# Mutating a minibinder against a soluble lytic murein transglycosylase-like protein

The target is a soluble lytic murein transglycosylase-like protein from Hyphomicrobiales.

Target sequence: MRPALVLTLLLAAGSAHATTTGTPDVAPLCEPVEAGLVRKLVEEEATKQGVDAKLALAIVDQESANGARVNSDKNARGPMQLIPGTAAMYKVKDICDPAENIRGGVAFLKDLAAEFGGNIFLILSAYNAGPGRVYDAKGVPPISETVRYVATVANSYYGFDNSLKGGSRSGASRKKATAAQEPDASRTDASGQKWIGGSVLYVD

Starting binder: MTKEEKAREVLEKAKERYEEILKEEDEEIAEKAIIKLFADAFNKMPENGEEMQKILLQVIALFFDYFDR

Co-folded model of the target and the binder:
């Protein structure tokens, strides 16, 4: 049995509840960091710790725009958006110092990669929502923020050209919804896999 | 059917499902239902399903473009 399964990493859980107590536990505000420096530090730290550098770079881009946005409303700080509890867990002394913040973030990512067996979707879910929520859901949690995060970072990680960054609403035509319908939830696709009628994306 | 055609078909079904729920529920309930379907799809993704991963990720991205307008 895995005693590490009870490890409650506070990263994403803290993003959900740290500010509601009214207690002044708010982490100090950090200064933005140059993107080139952030990417360099992330790549170096991922290599040092034996973590997939491409994944770490995709995460830091989503978390802080490579250091441009380092203070969240949910008390996350620095290039890799650590909350104070996670920073303490990984012995980050100055959450605003880019090198320390990135070392802690990469260390957190390393532990998640080991815990979830390299499953990118679960690793990203746990980075965003906390591993506790991944265990509770027995997978990717049905949380809008988390599903968006997983899709965005995974697209970047795999290099798919999906327009998540510029996601313009005006590009979609609304008036065609009546023409392409008639879903047959009892049918399977050409390979015998079930269509997504009532359950949008059952694949296998 | 091409993979792009399959992704487009899946996207339209997701939009249709969302709009159907909206006829009887509010936006929060409709979104939650679609988010659950996306999460379920991630959880059922086979380890060697790289092409299905591409389709899923594309559909989700395009759906949120539609939803967020």
């Amino acid at each position: 049995m895995r005693p590490a399964l009870v490890l409650t990493l506070l990263l994403a859980a803290g993003s959900a509840h740290a500010t509601t107590t009214g207690t002044p536990d708010v982490a100090p505000l950090c200064e933005p960091v140059e993107a080139g420096l952030v990417r360099k530090l992330v790549e170096e730290e991922a290599t040092k710790q034996g973590v997939d550098a491409k994944l770490a770079l995709a995460i830091v881009d989503q978390e802080s725009a490579n250091g441009a946005r380092v203070n969240s409303d949910k008390n996350a700080r620095g290039p890799m958006q650590l909350i104070p509890g996670t920073a303490a867990m990984y012995k980050v002394k100055d959450i605003c110092d880019p090198a320390e913040n990135i070392r802690g973030g990469v260390a957190f990512l390393k532990d998640l990669a080991a815990e979830f067996g390299g499953n990118i979707f679960l690793i990203l879910s746990a980075y965003n929502a906390g591993p506790g929520r991944v265990y509770d859901a027995k997978g990717v949690p049905p949380i809008s923020e988390t599903v968006r995060y997983v899709a965005t970072v995974a697209n970047s990680y795999y290099g798919f050209d999906n327009s998540l960054k510029g996601g313009s609403r005006s590009g979609a035509s609304r008036k065609k919804a009546t023409a392409a319908q008639e879903p047959d939830a009892s049918r399977t696709d050409a390979s015998g896999q079930k269509w997504i009628g009532g359950s949008v994306l059952y694949v296998d | 059917m091409t993979k792009e055609e399959k992704a487009r078909e899946v996207l339209e079904k997701a939009k249709e499902r969302y709009e159907e729920i909206l006829k009887e529920e509010d936006e929060e309930i409709a979104e939650k239902a679609i988010i659950k379907l996306f999460a379920d799809a991630f959880n059922k993704m086979p380890e060697n399903g790289e092409e299905m991963q591409k389709i899923l990720l594309q559909v989700i991205a395009l759906f949120f473009d539609y939803f967020d307008r």

Every structure and binding outcome here comes from computation, and none has been measured.

## Step 1: F42L

With F42L, the binder is predicted to bind more tightly than the starting design. In helix 2, phenylalanine reaches target F121, V140, V150 and A151, while leucine keeps only F121 and V140. The binder settles a little differently, and its L57 gains contact with F121, so the smaller side chain may let the helices sit better on this hydrophobic patch. This design becomes the template.

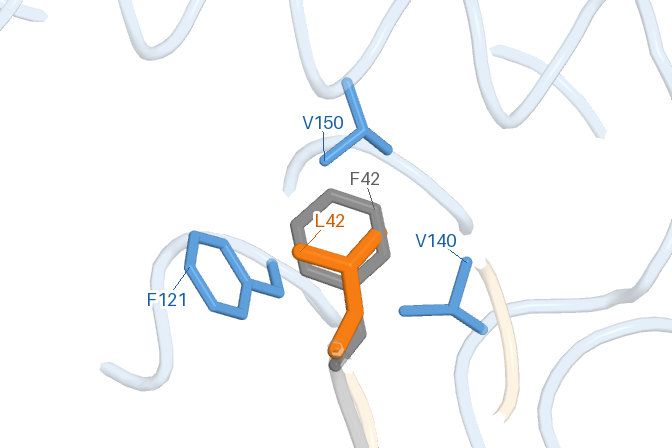
F42L near target F121, V140 and V150, with the old side chain in gray, the new one in orange and target residues in blue. Only one of the repeated predictions is pictured each time, with dashes for its possible hydrogen bonds; some don't hold up in repeat predictions, and the text doesn't count them.

## Step 2: E27Q

E27Q makes no appreciable difference in silico. The helix 2 glutamate only grazes target R174, and glutamine finds no lasting partner, so the charge seems to contribute little. The template keeps E27.

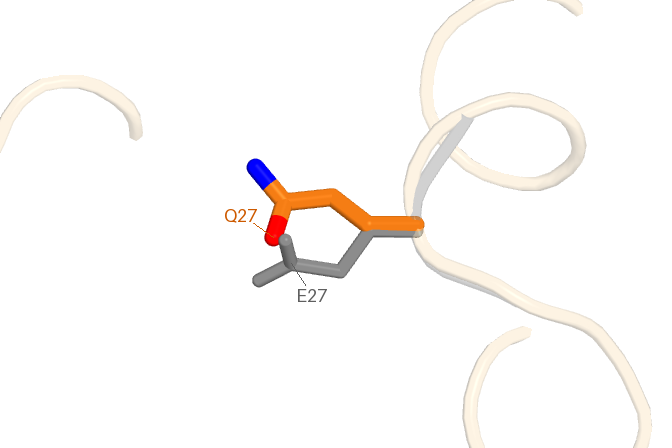
E27Q, with no target residue close enough to draw.

## Step 3: K54E

K54E is predicted to strengthen binding. Both side chains lie against target F160 from helix 3, and a small repositioning brings binder Q53 to target Y158. The glutamate forms no salt bridge, so the gain may come from the adjusted seating more than from charge pairing. K54E joins the template.

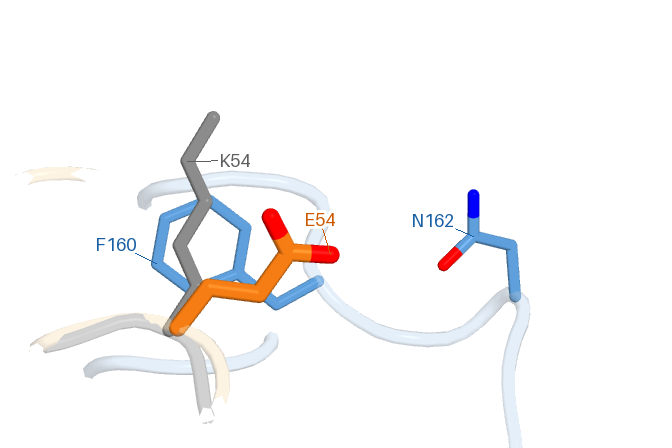
K54E beside target F160 and N162.

## Step 4: E12F, M45D, Q53I

The combination of E12F, M45D and Q53I is predicted to bind far more weakly. Binder loop residue M45 rests on target F121, a contact that aspartate gives up. Isoleucine at 53 merely skims target F121, Y158 and F160, and F12 in helix 1 only brushes target E182. Binder E31 also loses its hydrogen bond to target S144. Poorer coverage of the aromatic residues is a plausible cause, though no mutation is isolated. The template stands.

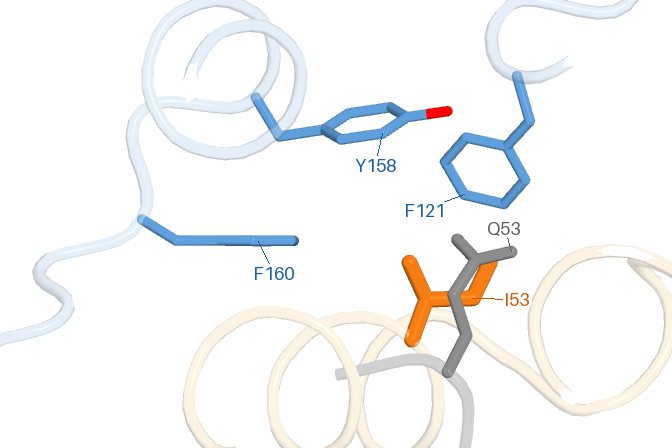
Q53I with target F121, Y158 and F160.

## Step 5: Y18E, I35A, L57I

Together, Y18E, I35A and L57I are expected to hurt badly. Binder I35 spans target P142, I143, S144 and V147, whereas alanine reaches only S144. Binder L57 touches target F121, A151, A154, Y158 and F160, and its backbone hydrogen-bonds to N155; isoleucine retains just F160. Position 18 stays off the interface. The binder docks differently, perhaps because both helices 2 and 3 lose hydrophobic support. None of these is kept.

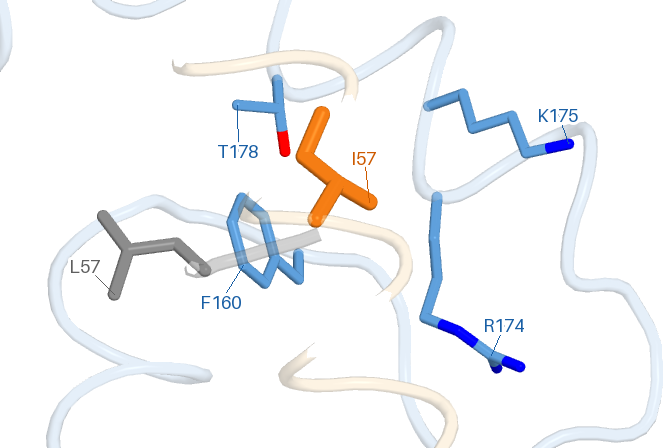
L57I among target F160, R174, K175 and T178.

## Step 6: I35T

I35T is level with the template by the score. Threonine, β-branched like isoleucine, preserves the contacts with target P142, I143, S144 and V147, suggesting that shape matters more here than a wholly nonpolar side chain. Binder F64 gains target S144 and binder D65 forms a salt bridge with target R148, without a net benefit. The template retains I35.

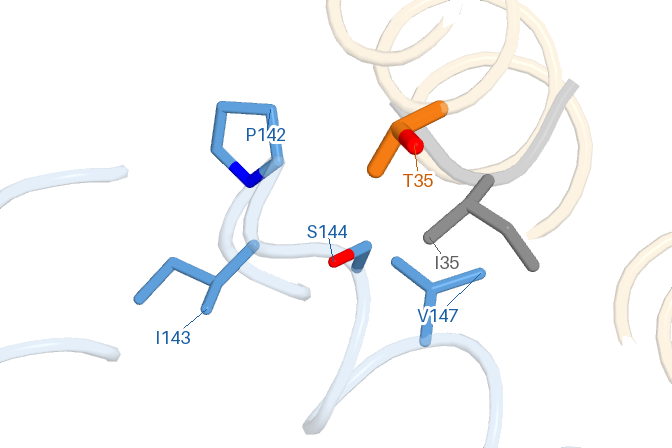
I35T against target P142, I143, S144 and V147.

## Step 7: K36E

Predicted binding hardly changes with K36E. In helix 2, glutamate sits more fully against target P142 than lysine does, and binder L56 picks up target L201. Either residue can offer methylene groups to a proline ring, which may explain why the charge is unimportant. K36 stays.

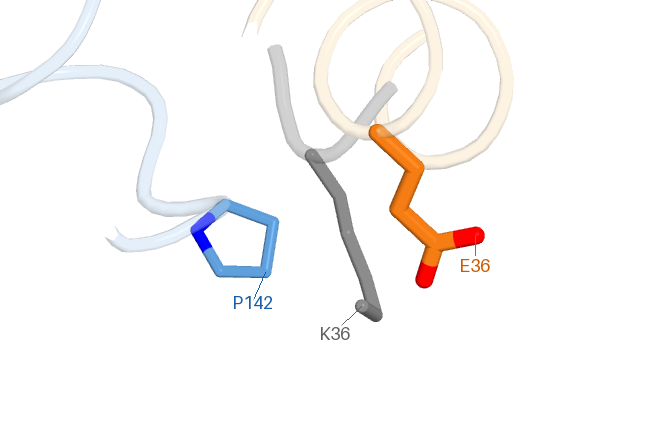
K36E next to target P142.

## Step 8: N43L, F64L, Y66S

The variant carrying N43L, F64L and Y66S underperforms severely in silico. Binder N43 in helix 2 hydrogen-bonds to the backbone of target V140; leucine cannot, and touches only G139. In helix 3, L64 keeps the contacts with target V147 and R148, and position 66 has none before or after. Binder L42 trades target F121 for V147 and V150, while the binder's Q53 loses F121 and its E31 loses the bond to S144. The missing N43 bond is one possible cause among several. The template is unchanged.

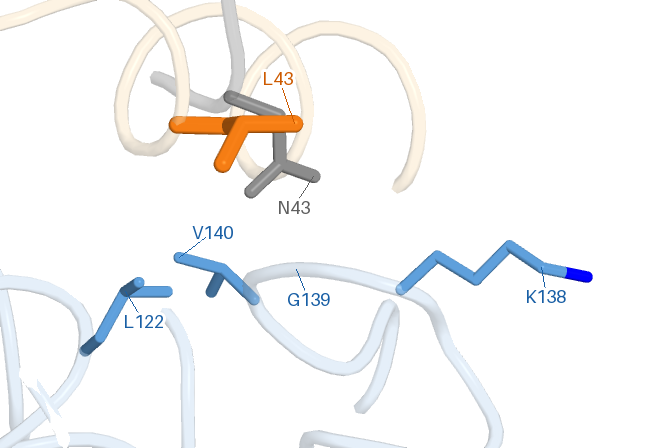
N43L near target L122, K138, G139 and V140.

## Step 9: Q53M

Q53M is expected neither to help nor to hurt. Methionine in helix 3 keeps target F121 and Y158 and adds F160, as suits a flexible, nonpolar chain among aromatic rings. Binder L57 lets go of Y158, however, which may offset the gain. The template keeps Q53.

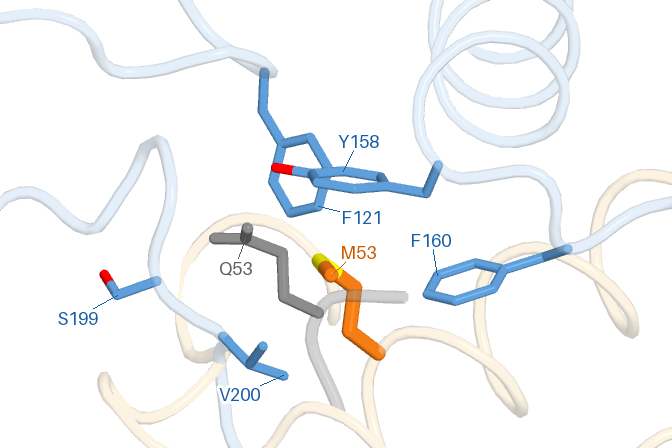
Q53M with target F121, Y158, F160, S199 and V200.

## Step 10: K13N, N43Q, I60N

K13N, N43Q and I60N together are predicted to weaken binding sharply. The longer amide at binder position 43 bonds to the backbone of target K138 and abandons G139 and V140. In helix 3, N60 replaces isoleucine's nonpolar contact at target A151 with hydrogen bonds to that residue's backbone and to N155. Position 13 remains uninvolved. The binder adopts another binding mode, in which the new bonds apparently do not repay the lost fit. All are discarded.

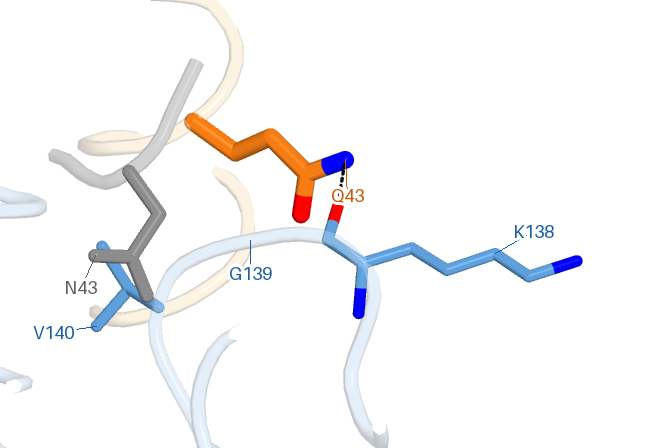
N43Q beside target K138, G139 and V140.

## Step 11: M1Q, L37V, F64D

Combining M1Q, L37V and F64D gives a design that is far inferior by the score. Binder F64 lies against target V147 and R148, but aspartate only grazes R148 and forms no salt bridge. Shortening L37 in helix 2 removes contacts with target L201 and Y202, while the binder's first residue has no partner either way. The lost nonpolar surface may explain why the binder docks differently. The template carries on.

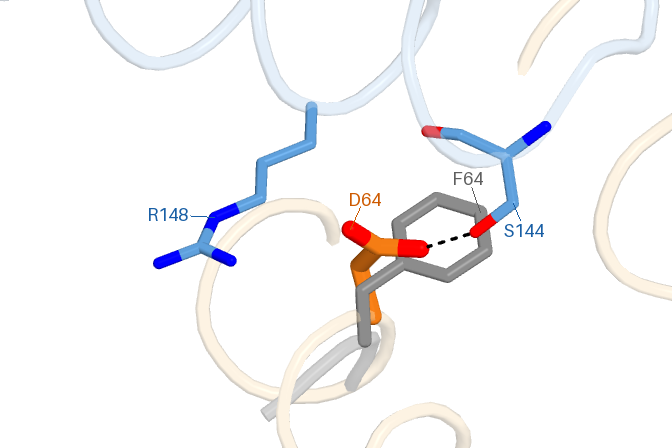
F64D near target S144 and R148.

## Step 12: E50L

E50L performs about as well as the template in silico. The helix 3 glutamate has no stable partner, and leucine just reaches target Y158 and F160, while binder Q53 loses Y158. This position seems too peripheral for added hydrophobicity to pay, and E50 remains.

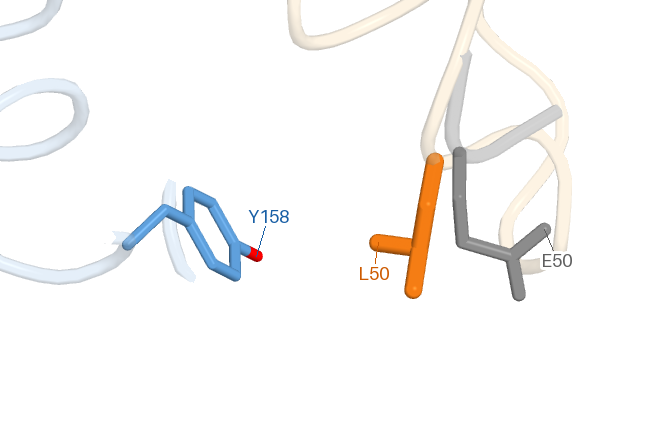
E50L near target Y158.

## Step 13: E9D, M52L, F67Q

With E9D, M52L and F67Q, predicted binding is essentially unchanged. In helix 3, L52 drops methionine's contact with target W195, and Q67 drops a faint one with target R148. Position 9 in helix 1 touches nothing consistently. These contacts look dispensable, and the template is left as it is.

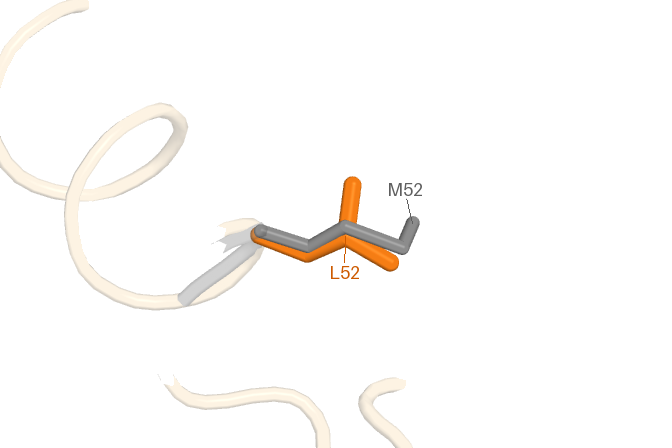
M52L, with no target residue within drawing range.

## Step 14: I35T, N48D, Q53M

The design with I35T, N48D and Q53M outperforms the template in silico. Binder T35 preserves its contacts with target P142, I143, S144 and V147, and M53 adds target F160 to F121 and Y158. Loop position 48 stays clear of the target. Along helix 3, binder D65 gains a salt bridge to target R148, Q58 gains target D161, F64 exchanges target V147 for S144, and L57 loses target Y158.

I35T and Q53M are each neutral alone, and N48D is not tested alone, so the benefit could come from the new aspartate or from the combination. All three enter the template.

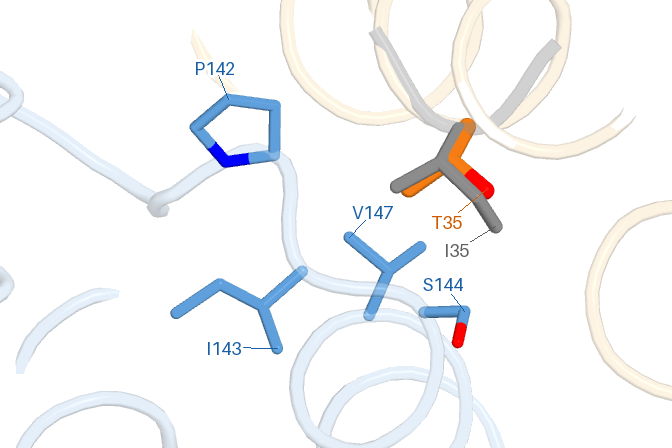
I35T alongside target P142, I143, S144 and V147.

## Step 15: A61L

A61L leaves the score roughly where it is. Alanine in helix 3 only skims the target, while leucine rests against its A151, T152 and N155. The bulk may nudge the helix, since binder L57 loses its backbone bond to N155 and binder Q58 leaves target D161. Gains and losses seem to cancel, so A61 stays.

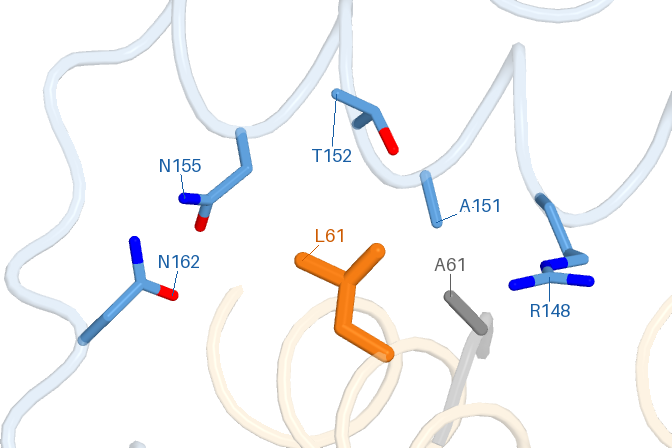
A61L among target R148, A151, T152, N155 and N162.

## Step 16: E47L

No real change in binding is predicted for E47L. Neither side chain at this loop position holds a target contact, and binder Q58 simply moves its hydrogen bond from the backbone of target D161 to that of F160. The template keeps E47.

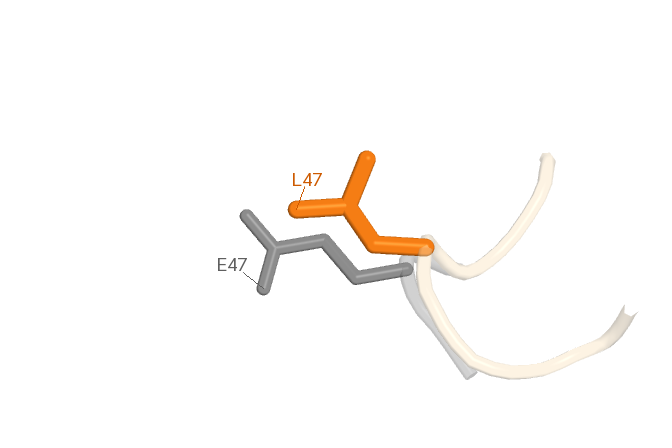
E47L, with no target residue near enough to show.

## Step 17: A33E, E47L, A61L

A33E, E47L and A61L together match the template in silico. This time binder L47 reaches target N119 and F121, and L61 again meets target A151, T152 and N155. Position 33 in helix 2 stays uninvolved. Binder L57 loses F121 and its backbone bond to N155, so contacts appear to be redistributed without being improved. None is adopted.

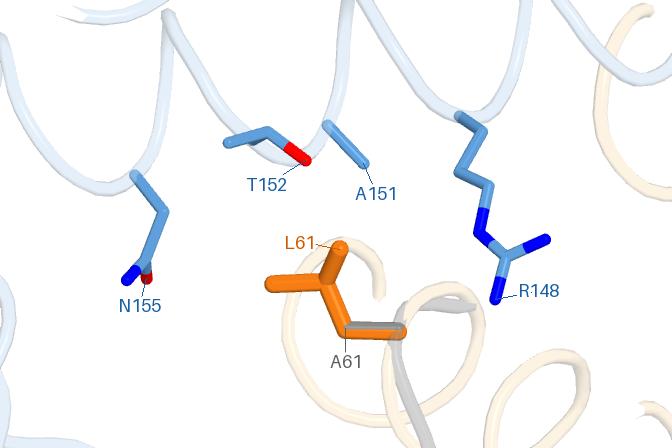
A61L with target R148, A151, T152 and N155.

## Step 18: R8Y, L57P, D68N

The set R8Y, L57P and D68N is neither superior nor inferior by the score. In helix 1, Y8 loses arginine's hold on target L164. Proline at 57 keeps only F160 of leucine's hydrophobic partners and makes a backbone bond to target N162. Binder N68 exchanges the salt bridge with target R148 for backbone bonds to target S163 and K165. Because the binder docks in another arrangement, the tie does not show that the original interface tolerates a helix-breaking proline. The template is retained.

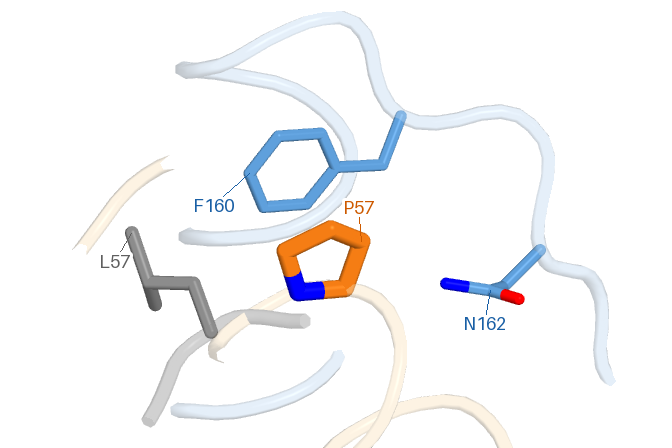
L57P near target F160 and N162.

## What this target wants from a binder

The best design is the template from step 14, carrying I35T, F42L, N48D, Q53M and K54E. It is predicted to bind far more tightly than the start, with a confidently modelled interface.

Final binder: MTKEEKAREVLEKAKERYEEILKEEDEEIAEKAITKLFADALNKMPEDGEEMMEILLQVIALFFDYFDR

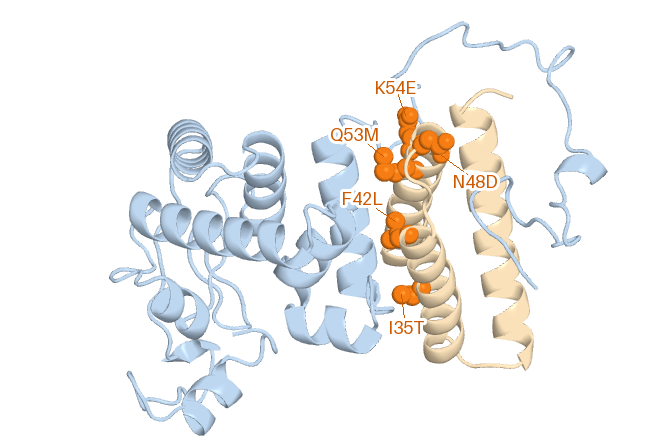
The final complex, with the target in pale blue, the binder in pale orange and side chains that differ from the start as orange spheres.

The predictions favor nonpolar coverage of target F121, V140, A151, A154, Y158 and F160, supplied by binder L42, M45, M53, L57 and I60. Leucine is preferred over phenylalanine at 42, and glutamate over lysine at 54, beside F160. Binder position 35 accepts isoleucine or threonine against target P142 to S144 and V147, and position 64 appears to suit a large hydrophobic side chain near target R148.

Polar contacts frame this surface in the model. Binder N43 bonds to the backbone of target V140, E31 to target S144 and R8 to the backbone of target L164, while D65 and D68 pair with target R148.

The predictions disfavor designs that replace N43, shrink position 35 to alanine, or put short polar side chains at 45, 60 or 64, although each warning comes from mutations made in groups. Extra hydrophobic bulk at 47, 50 or 61 brings no predicted gain, so a new contact seems worthwhile only if the existing ones hold.